# Edits to a nanobody against a nucleotidyltransferase family protein from Rhodothermaceae

## The two chains

Target, nucleotidyltransferase family protein (possibly one domain of it): MPTHNSITGMPRLQPEVQHALAFTRQWLQRAYGERLHHLILYGSQARGEAHAESDVDLILVLQGPVDIATELKRLTVLKLELLDRFGRYVSFQPVDVHTFQDTSHPFFRNVHAEGISLL

Starting binder, a nanobody: QVQLVESGGGLVQAGGSLRLSCAASGSTLRVVREGWYRQAPGKERELVAAIRSNGIIRYADSVKGRFTISRDNAKNTVYLQMNSLKPEDTAVYYCNFEYVRVVGGLLERYSYWGKGTPVTVSS

Folding the sequences together gives this model.
């Protein structure tokens, strides 16, 4: 994902969403370190169609094997903090790099077309 | 199981006031957002006011300055004070409580709705 799109092509986000994304990035960098490959905003926030109560949808791209249930359980602490601090539901889809790069998968094809890299 | 009990609706003259209440009973869940919605005949249900767990309050533009949402945490009750009522405020008002639980290490989200309380504002 080109970083230029994240600067000039990013939709206007509500301030609490911007703060929630910054907190999320820092938390994930601390928790995953070099295993963190990409963090992608998608869905209504990425399309510029979000309303005041819209969720924030993220793809969490990790190097190495991903057990989705394990990663979602690890992320529960972060999701609760985001609710407490910013009043926002943030959903995560954990995925390994190879699965994310597989453009034959319809979901990831759409993410490559409209997603916004946050790293 | 959460049970919601609404009260306070009725018939009122334009310019009048009503106070709606919505009390939640049952098992304690972590409340994330509480709010009031309304639905007029032939229209879609719309947000009127919401209060989030972090204290942020949101109002629909049509009610700002006239309606006030508040919460009594000790009673697990949310209120909607409706002042300067207009005929356009006529609708069925619904309360909504959104909760989360950790189940098996995962965060699960639940939403409960009241049965609705009619409000009629006559001119």
């Amino acid at each position: 994902m080109p970083t230029h799109n994240s600067i000039t092509g990013m939709p206007r986000l509500q301030p609490e969403v911007q703060h929630a994304l910054a907190f999320t990035r820092q938390w994930l960098q601390r928790a995953y370190g070099e295993r963190l490959h990409h963090l992608i905003l998608y869905g209504s926030q990425a399309r510029g169609e979000a309303h005041a109560e819209s969720d924030v949808d993220l793809i969490l791209v990790l190097q190495g094997p991903v057990d989705i249930a394990t990663e979602l359980k690890r992320l529960t602490v972060l999701k609760l903090e985001l609710l407490d601090r910013f009043g926002r539901y943030v959903s995560f889809q954990p995925v390994d790099v190879h699965t994310f790069q597989d453009t034959s998968h319809p979901f990831f094809r759409n993410v490559h077309a409209e997603g916004i890299s946050l790293l | 199981q959460v049970q919601l009990v609404e009260s306070g609706g009725g018939l009122v003259q334009a310019g009048g006031s009503l106070r709606l209440s919505c009390a939640a009973s049952g098992s304690t869940l972590r409340v994330v957002r509480e709010g009031w919605y309304r639905q007029a005949p032939g229209k879609e249900r719309e947000l009127v006011a919401a209060i989030r767990s972090n204290g942020i309050i949101r109002y629909a533009d049509s009610v700002k300055g006239r309606f006030t949402i508040s919460r009594d945490n000790a009673k697990n009750t949310v209120y909607l004070q409706m002042n300067s009522l207009k005929p356009e405020d006529t609708a069925v008002y619904y309360c909504n409580f959104e909760y989360v639980r950790v189940v098996g290490g995962l965060l699960e989200r639940y939403s409960y709705w009241g049965k609705g309380t009619p409000v009629t504002v006559s001119s």

Residues are numbered sequentially along each chain shown. All structures and binding outcomes below were computed, and none was tested in the lab.

## The site

The target's surface here combines a helical stretch (Ala69 to Phe86) with loops carrying Ala52, Glu53, Asp55, Gly87, Arg88 and Tyr89. Leu72, Leu80 and Leu83 offer greasy patches, while Glu53, Asp55 and Asp84 supply negative charge.

In the starting model, the binder met the acids with arginines: Arg30 and Arg33 in CDR1, Arg52 and Arg58 in CDR2, and Arg109 in CDR3. Val32, Val100, Leu106 and Leu107 covered the greasy surface. Asn54 in CDR2 lay beside the target's Phe86 and Gly87, and Gly105 in CDR3 made a backbone hydrogen bond to the target's Thr76.

## Trial 1: arginine 52 to valine, asparagine 54 to valine

For binding to the target, this pair of CDR2 swaps was predicted to be inconsequential, and the starting design remained the current lead. Arg52 had bonded to the backbone of the target's Ala52 and paired with its Glu53; Val52 kept only contact with Gly87. Asn54 had bonded to the backbone of the target's Arg85, whereas Val54 simply rested against Asp84 and Arg85. Despite these losses the prediction held level, which the contacts do not explain.

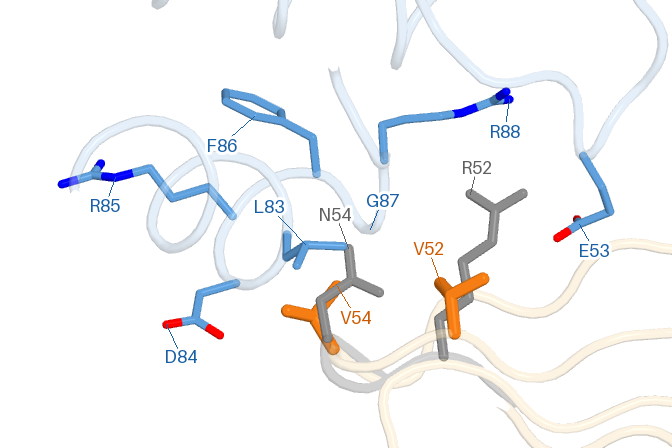
Close-up of arginine 52 to valine and asparagine 54 to valine, with target residues Glu53, Leu83, Asp84, Arg85, Phe86, Gly87 and Arg88. Throughout, dashed lines are the polar contacts of just the one model drawn; the description keeps to bonds found in a majority of the models.

## Trial 2: arginine 109 to histidine

If arginine 109 in CDR3 is changed to histidine, the binder is expected to bind the target about equally well; the current lead stayed in place. Arg109 had formed a salt bridge with the target's Asp55 and lain against its Tyr89. His109 lost the first contact and kept the second. The retained contact between aromatic rings may have offset the lost charge pairing.

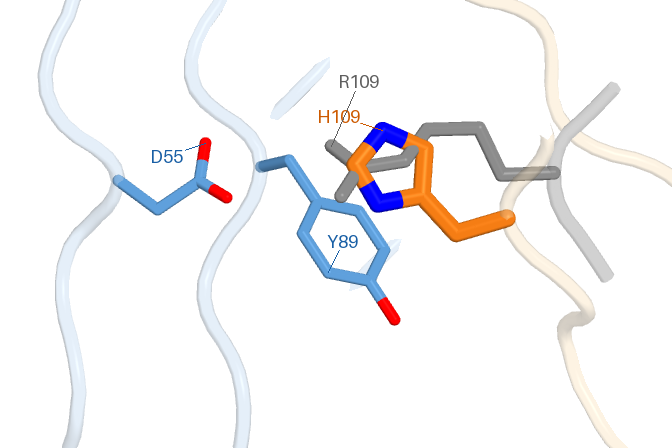
Close-up of arginine 109 to histidine, with target residues Asp55 and Tyr89.

## Trial 3: valine 100 to leucine

Tried valine 100 to leucine in CDR3; predicted binding to the target dropped, and the swap was not kept. Val100 had touched both Leu83 and Tyr89 of the target, but Leu100 touched only Leu83. The binder's Arg30 also lost its contact with the target's Leu80. Both side chains are greasy, so the likelier problem is size: the longer leucine may fit this spot less well.

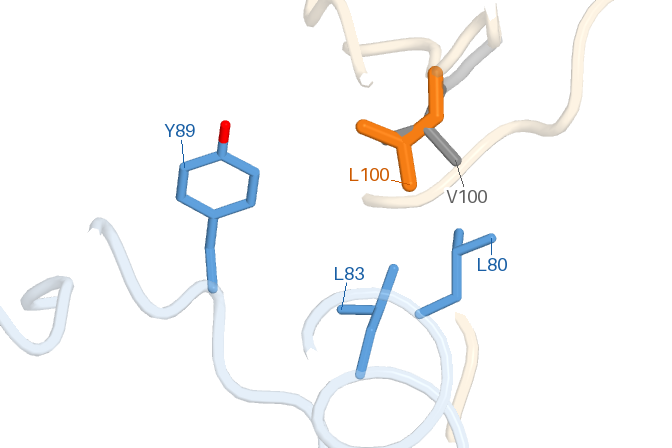
Close-up of valine 100 to leucine, with target residues Leu80, Leu83 and Tyr89.

## Trial 4: isoleucine 56 to serine, arginine 109 to lysine

It seems that the variant with both swaps binds the target more strongly than the current lead, by prediction, so it became the new lead. Position 56, in CDR2, had no steady contact with the target before or after. Lys109 repeated what Arg109 had done, pairing with the target's Asp55 and lying against its Tyr89. The contacts therefore do not explain the gain, and it cannot be assigned to either swap.

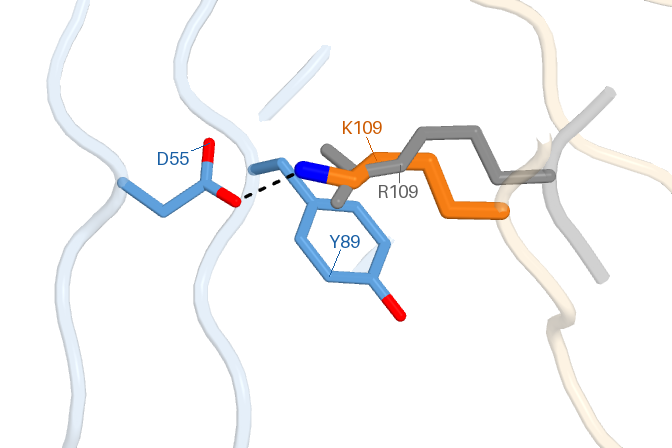
Close-up of arginine 109 to lysine, with target residues Asp55 and Tyr89.

## Trial 5: glycine 105 to glutamate

For binding to the target, glycine 105 to glutamate was predicted to be harmful, and the current lead was unchanged. Glu105 kept the backbone hydrogen bond to the target's Thr76 and added a salt bridge with its Lys73. On paper that is a gain. Glycine has no side chain, however, so the cost may come from fitting a bulky one into this part of CDR3.

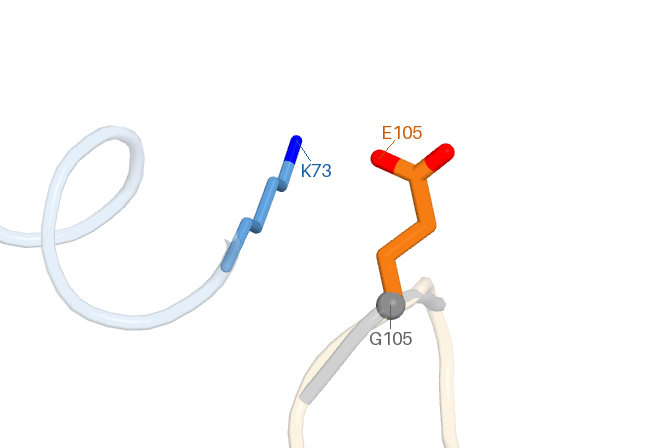
Close-up of glycine 105 to glutamate, with target residue Lys73.

## Trial 6: asparagine 54 to glutamine, lysine 109 to phenylalanine

If both swaps are made, the binder is expected to bind the target far worse; neither was carried forward. Asn54 had lain against the target's Phe86 and Gly87, and Lys109 had paired with Asp55 and touched Tyr89. The model could not place either new side chain with confidence. Phenylalanine cannot replace lysine's charge, which may have contributed, but the trial does not separate the two swaps.

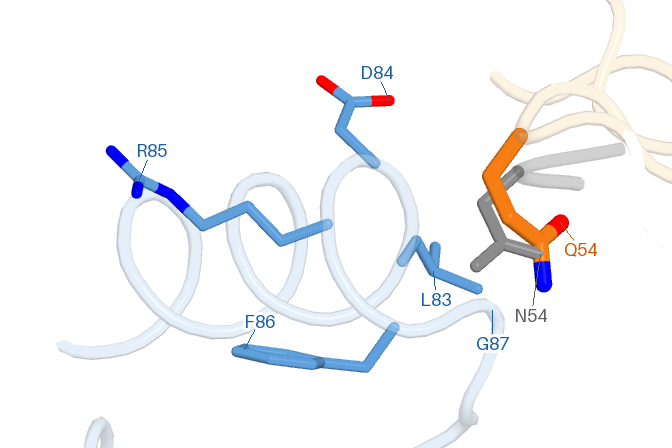
Close-up of asparagine 54 to glutamine, with target residues Leu83, Asp84, Arg85, Phe86 and Gly87.

## Trial 7: arginine 30 to lysine

Tried arginine 30 to lysine in CDR1; predicted binding to the target held steady, and the current lead kept its arginine. Both side chains formed a salt bridge with the target's Asp84 and rested against its Leu80. The likely reason is that lysine preserves the positive charge and much of the length.

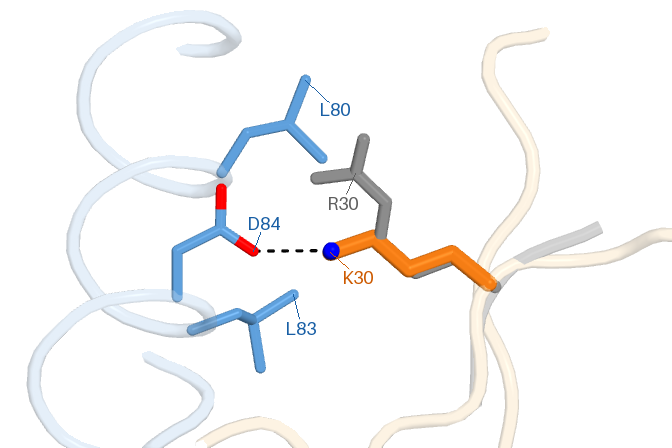
Close-up of arginine 30 to lysine, with target residues Leu80, Leu83 and Asp84.

## Trial 8: leucine 106 to serine

It seems that the leucine 106 to serine variant binds the target far less strongly than the current lead, as modelled, and it was dropped. Leu106, in CDR3, had nestled against the target's Leu72 and Lys73. Ser106 only grazed them and Thr76. A new backbone hydrogen bond from the binder's Leu107 to the target's Tyr89 did not make up the difference. Serine is small and polar, so it probably could not replace leucine's greasy contact.

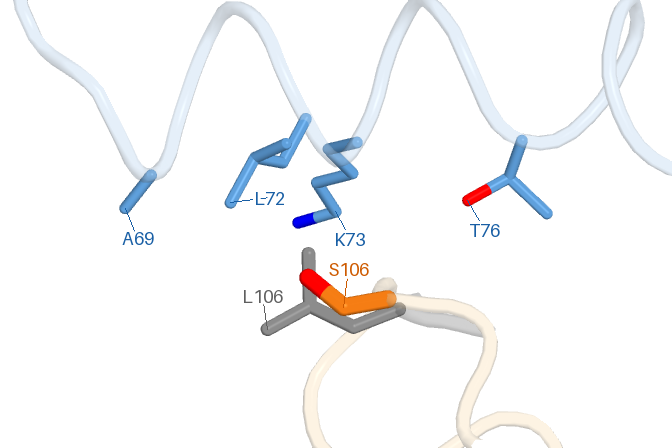
Close-up of leucine 106 to serine, with target residues Ala69, Leu72, Lys73 and Thr76.

## Trial 9: asparagine 54 to leucine

For binding to the target, asparagine 54 to leucine was predicted to be very harmful, and the current lead stood. Asn54 had lain against the target's Phe86 and Gly87, while the model gave Leu54 no dependable position. Leucine is close to asparagine in size but cannot form hydrogen bonds through its side chain, so lost polarity may be part of the cause.

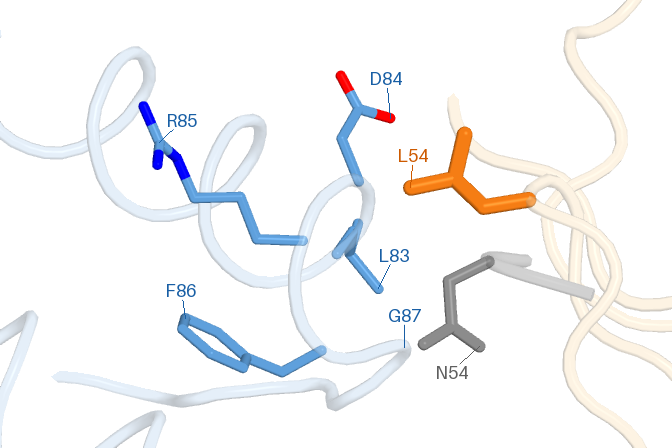
Close-up of asparagine 54 to leucine, with target residues Leu83, Asp84, Arg85, Phe86 and Gly87.

## Trial 10: asparagine 54 to histidine

If asparagine 54 is changed to histidine, the binder is expected to bind the target worse, so asparagine stayed. His54 kept contact with the target's Phe86 and Gly87 and even gained a hydrogen bond to the backbone of Phe86. Elsewhere, the binder's Leu47 lost its contact with the target's Glu53, and Arg52 lost Gly87. The bulkier ring may have disturbed these neighbors, outweighing its own new bond.

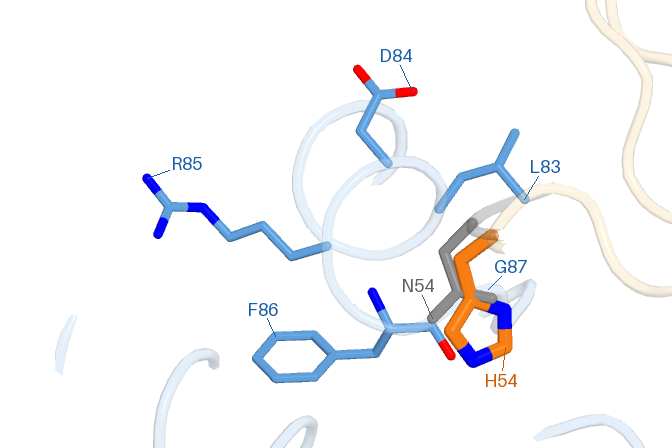
Close-up of asparagine 54 to histidine, with target residues Leu83, Asp84, Arg85, Phe86 and Gly87.

## Trial 11: glycine 105 to leucine

Tried glycine 105 to leucine; predicted binding to the target dropped sharply, and the current lead kept glycine. The backbone hydrogen bond from position 105 to the target's Thr76 disappeared, and Leu105 made only glancing contact with Leu72, Lys73 and Thr76. The binder's neighboring Leu106 also lost its hold on Lys73. As with glutamate here, the added side chain may simply be too large.

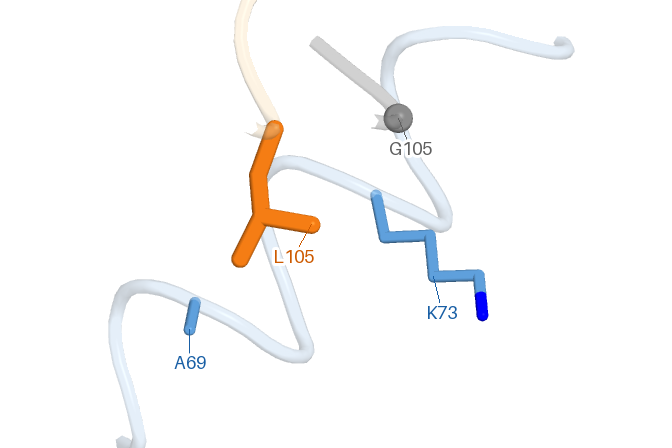
Close-up of glycine 105 to leucine, with target residues Ala69 and Lys73.

## Trial 12: serine 53 to glycine, lysine 109 to serine

It seems that the variant with both swaps binds the target less strongly than the current lead, by prediction, and neither was kept. In CDR2, Ser53 had used its side chain to bond to the backbone of the target's Leu83; Gly53 had no steady contact. In CDR3, Ser109 still touched the target's Tyr89 but lost the salt bridge with Asp55. Either loss of polar contact could have contributed, and the trial cannot divide the blame.

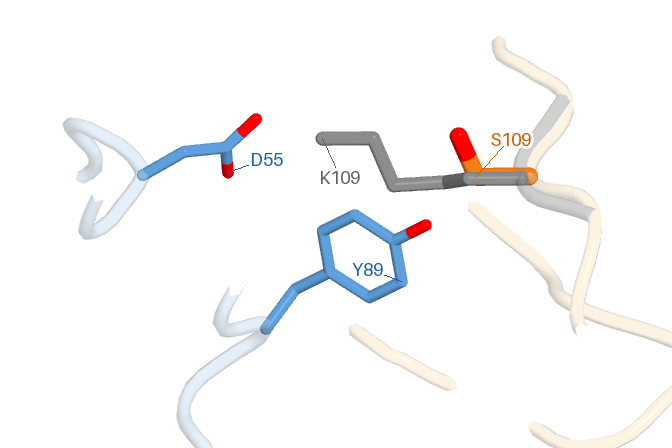
Close-up of lysine 109 to serine, with target residues Asp55 and Tyr89.

## Trial 13: arginine 33 to tyrosine

For binding to the target, arginine 33 to tyrosine in CDR1 was predicted to be beneficial, and it became the new lead. Tyr33 gave up the salt bridge with the target's Glu53 but still lay against that residue. Meanwhile the binder's Ser53 gained contact with the target's Leu83, Asn54 bonded to the backbone of Arg85, and Leu107 made a backbone hydrogen bond to Thr76. The binder has other arginines near Glu53, which may be why losing this charge was affordable.

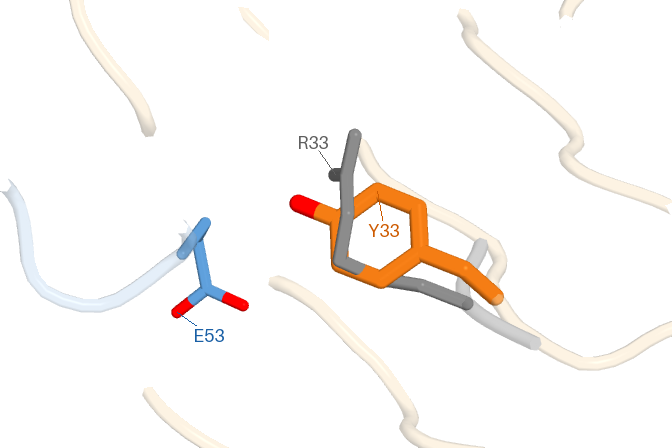
Close-up of arginine 33 to tyrosine, with target residue Glu53.

## Trial 14: serine 53 to threonine, valine 102 to isoleucine

If both swaps are made, the binder is expected to bind the target worse; the current lead was retained. Thr53 still touched the target's Leu83 but no longer bonded to its backbone, and the binder's Asn54 lost its bond to the backbone of Arg85. In CDR3, Ile102 settled against the target's Thr76, which Val102 had only brushed. The lost hydrogen bonds may outweigh that added contact, though the two swaps were not tested apart.

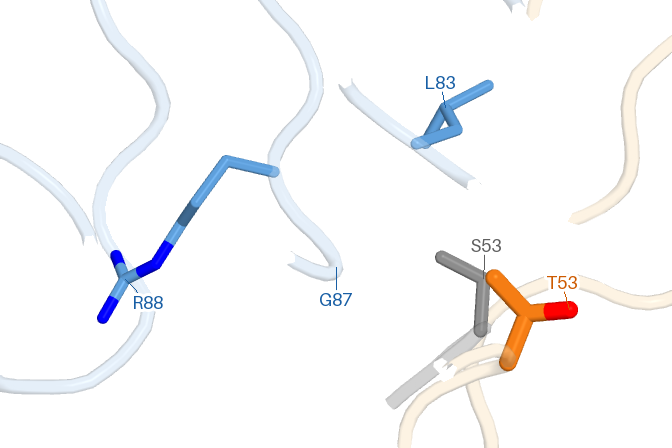
Close-up of serine 53 to threonine, with target residues Leu83, Gly87 and Arg88.

## Trial 15: tyrosine 33 to arginine, valine 100 to threonine

Tried both swaps together; predicted binding to the target dropped, and the current lead was left as it was. Arg33 restored the salt bridge with the target's Glu53. Thr100 touched the target's Tyr89 but lost Leu83, where valine's greasier side chain had sat. Three contacts present with Tyr33 also vanished: Ser53 to Leu83, Asn54 to the backbone of Arg85, and Leu107 to Thr76. The drop may reflect either swap or both.

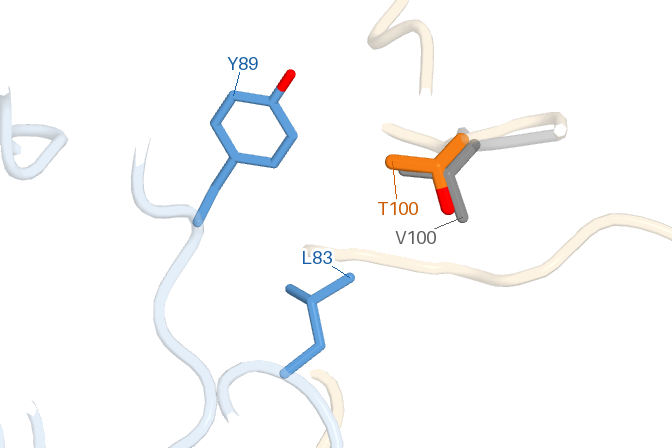
Close-up of valine 100 to threonine, with target residues Leu83 and Tyr89.

## The best design

The best design was the lead set in trial 13. It differs from the start by arginine 33 to tyrosine, isoleucine 56 to serine and arginine 109 to lysine, and its predicted binding is far better than the start's.

Best binder: QVQLVESGGGLVQAGGSLRLSCAASGSTLRVVYEGWYRQAPGKERELVAAIRSNGSIRYADSVKGRFTISRDNAKNTVYLQMNSLKPEDTAVYYCNFEYVRVVGGLLEKYSYWGKGTPVTVSS

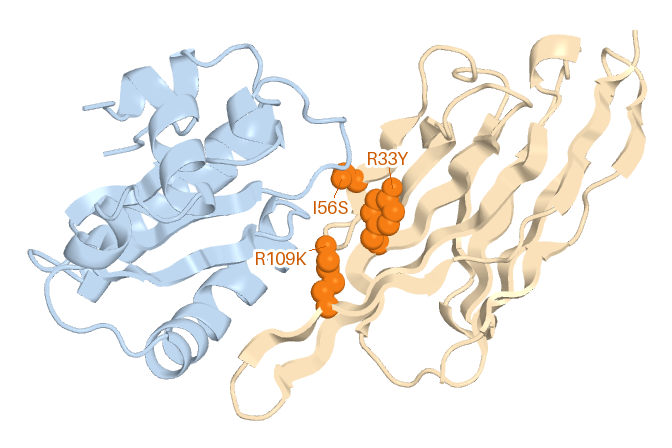
The whole final complex, with the target in pale blue, the binder in pale orange and the side chains that differ from the start as orange spheres.

## What this target wants from a binder

The predictions favor a greasy CDR3 contact on the target's helices. Leucine at 106 looks important, since serine there was far worse. Leu107 also covers Lys79 and Leu80, but was never varied. Valine suits position 100: leucine alone was worse, and threonine was worse alongside another swap.

Glycine is favored at 105. Both larger side chains hurt, even glutamate with its new salt bridge.

In CDR2, asparagine is the safest choice at 54. Leucine and histidine each did worse alone, although valine, paired with a swap at 52, made no difference on the starting design. Serine at 53 bonds to the backbone of the target's Leu83; glycine and threonine did worse there, but only in combination with other swaps. Arg52 pairs with the target's Glu53, yet its own value remains unproven.

Positive charge fits position 30, facing the target's Asp84, where arginine and lysine were equivalent. At 33, tyrosine is favored over arginine, so answering every acid with a charge is not necessary. At 109, lysine belongs to the best design, but histidine matched arginine, so a salt bridge with Asp55 is not clearly essential.

The predictions advise against polar replacements for Leu106, side chains at 105, and judging a swap only by the contacts it adds.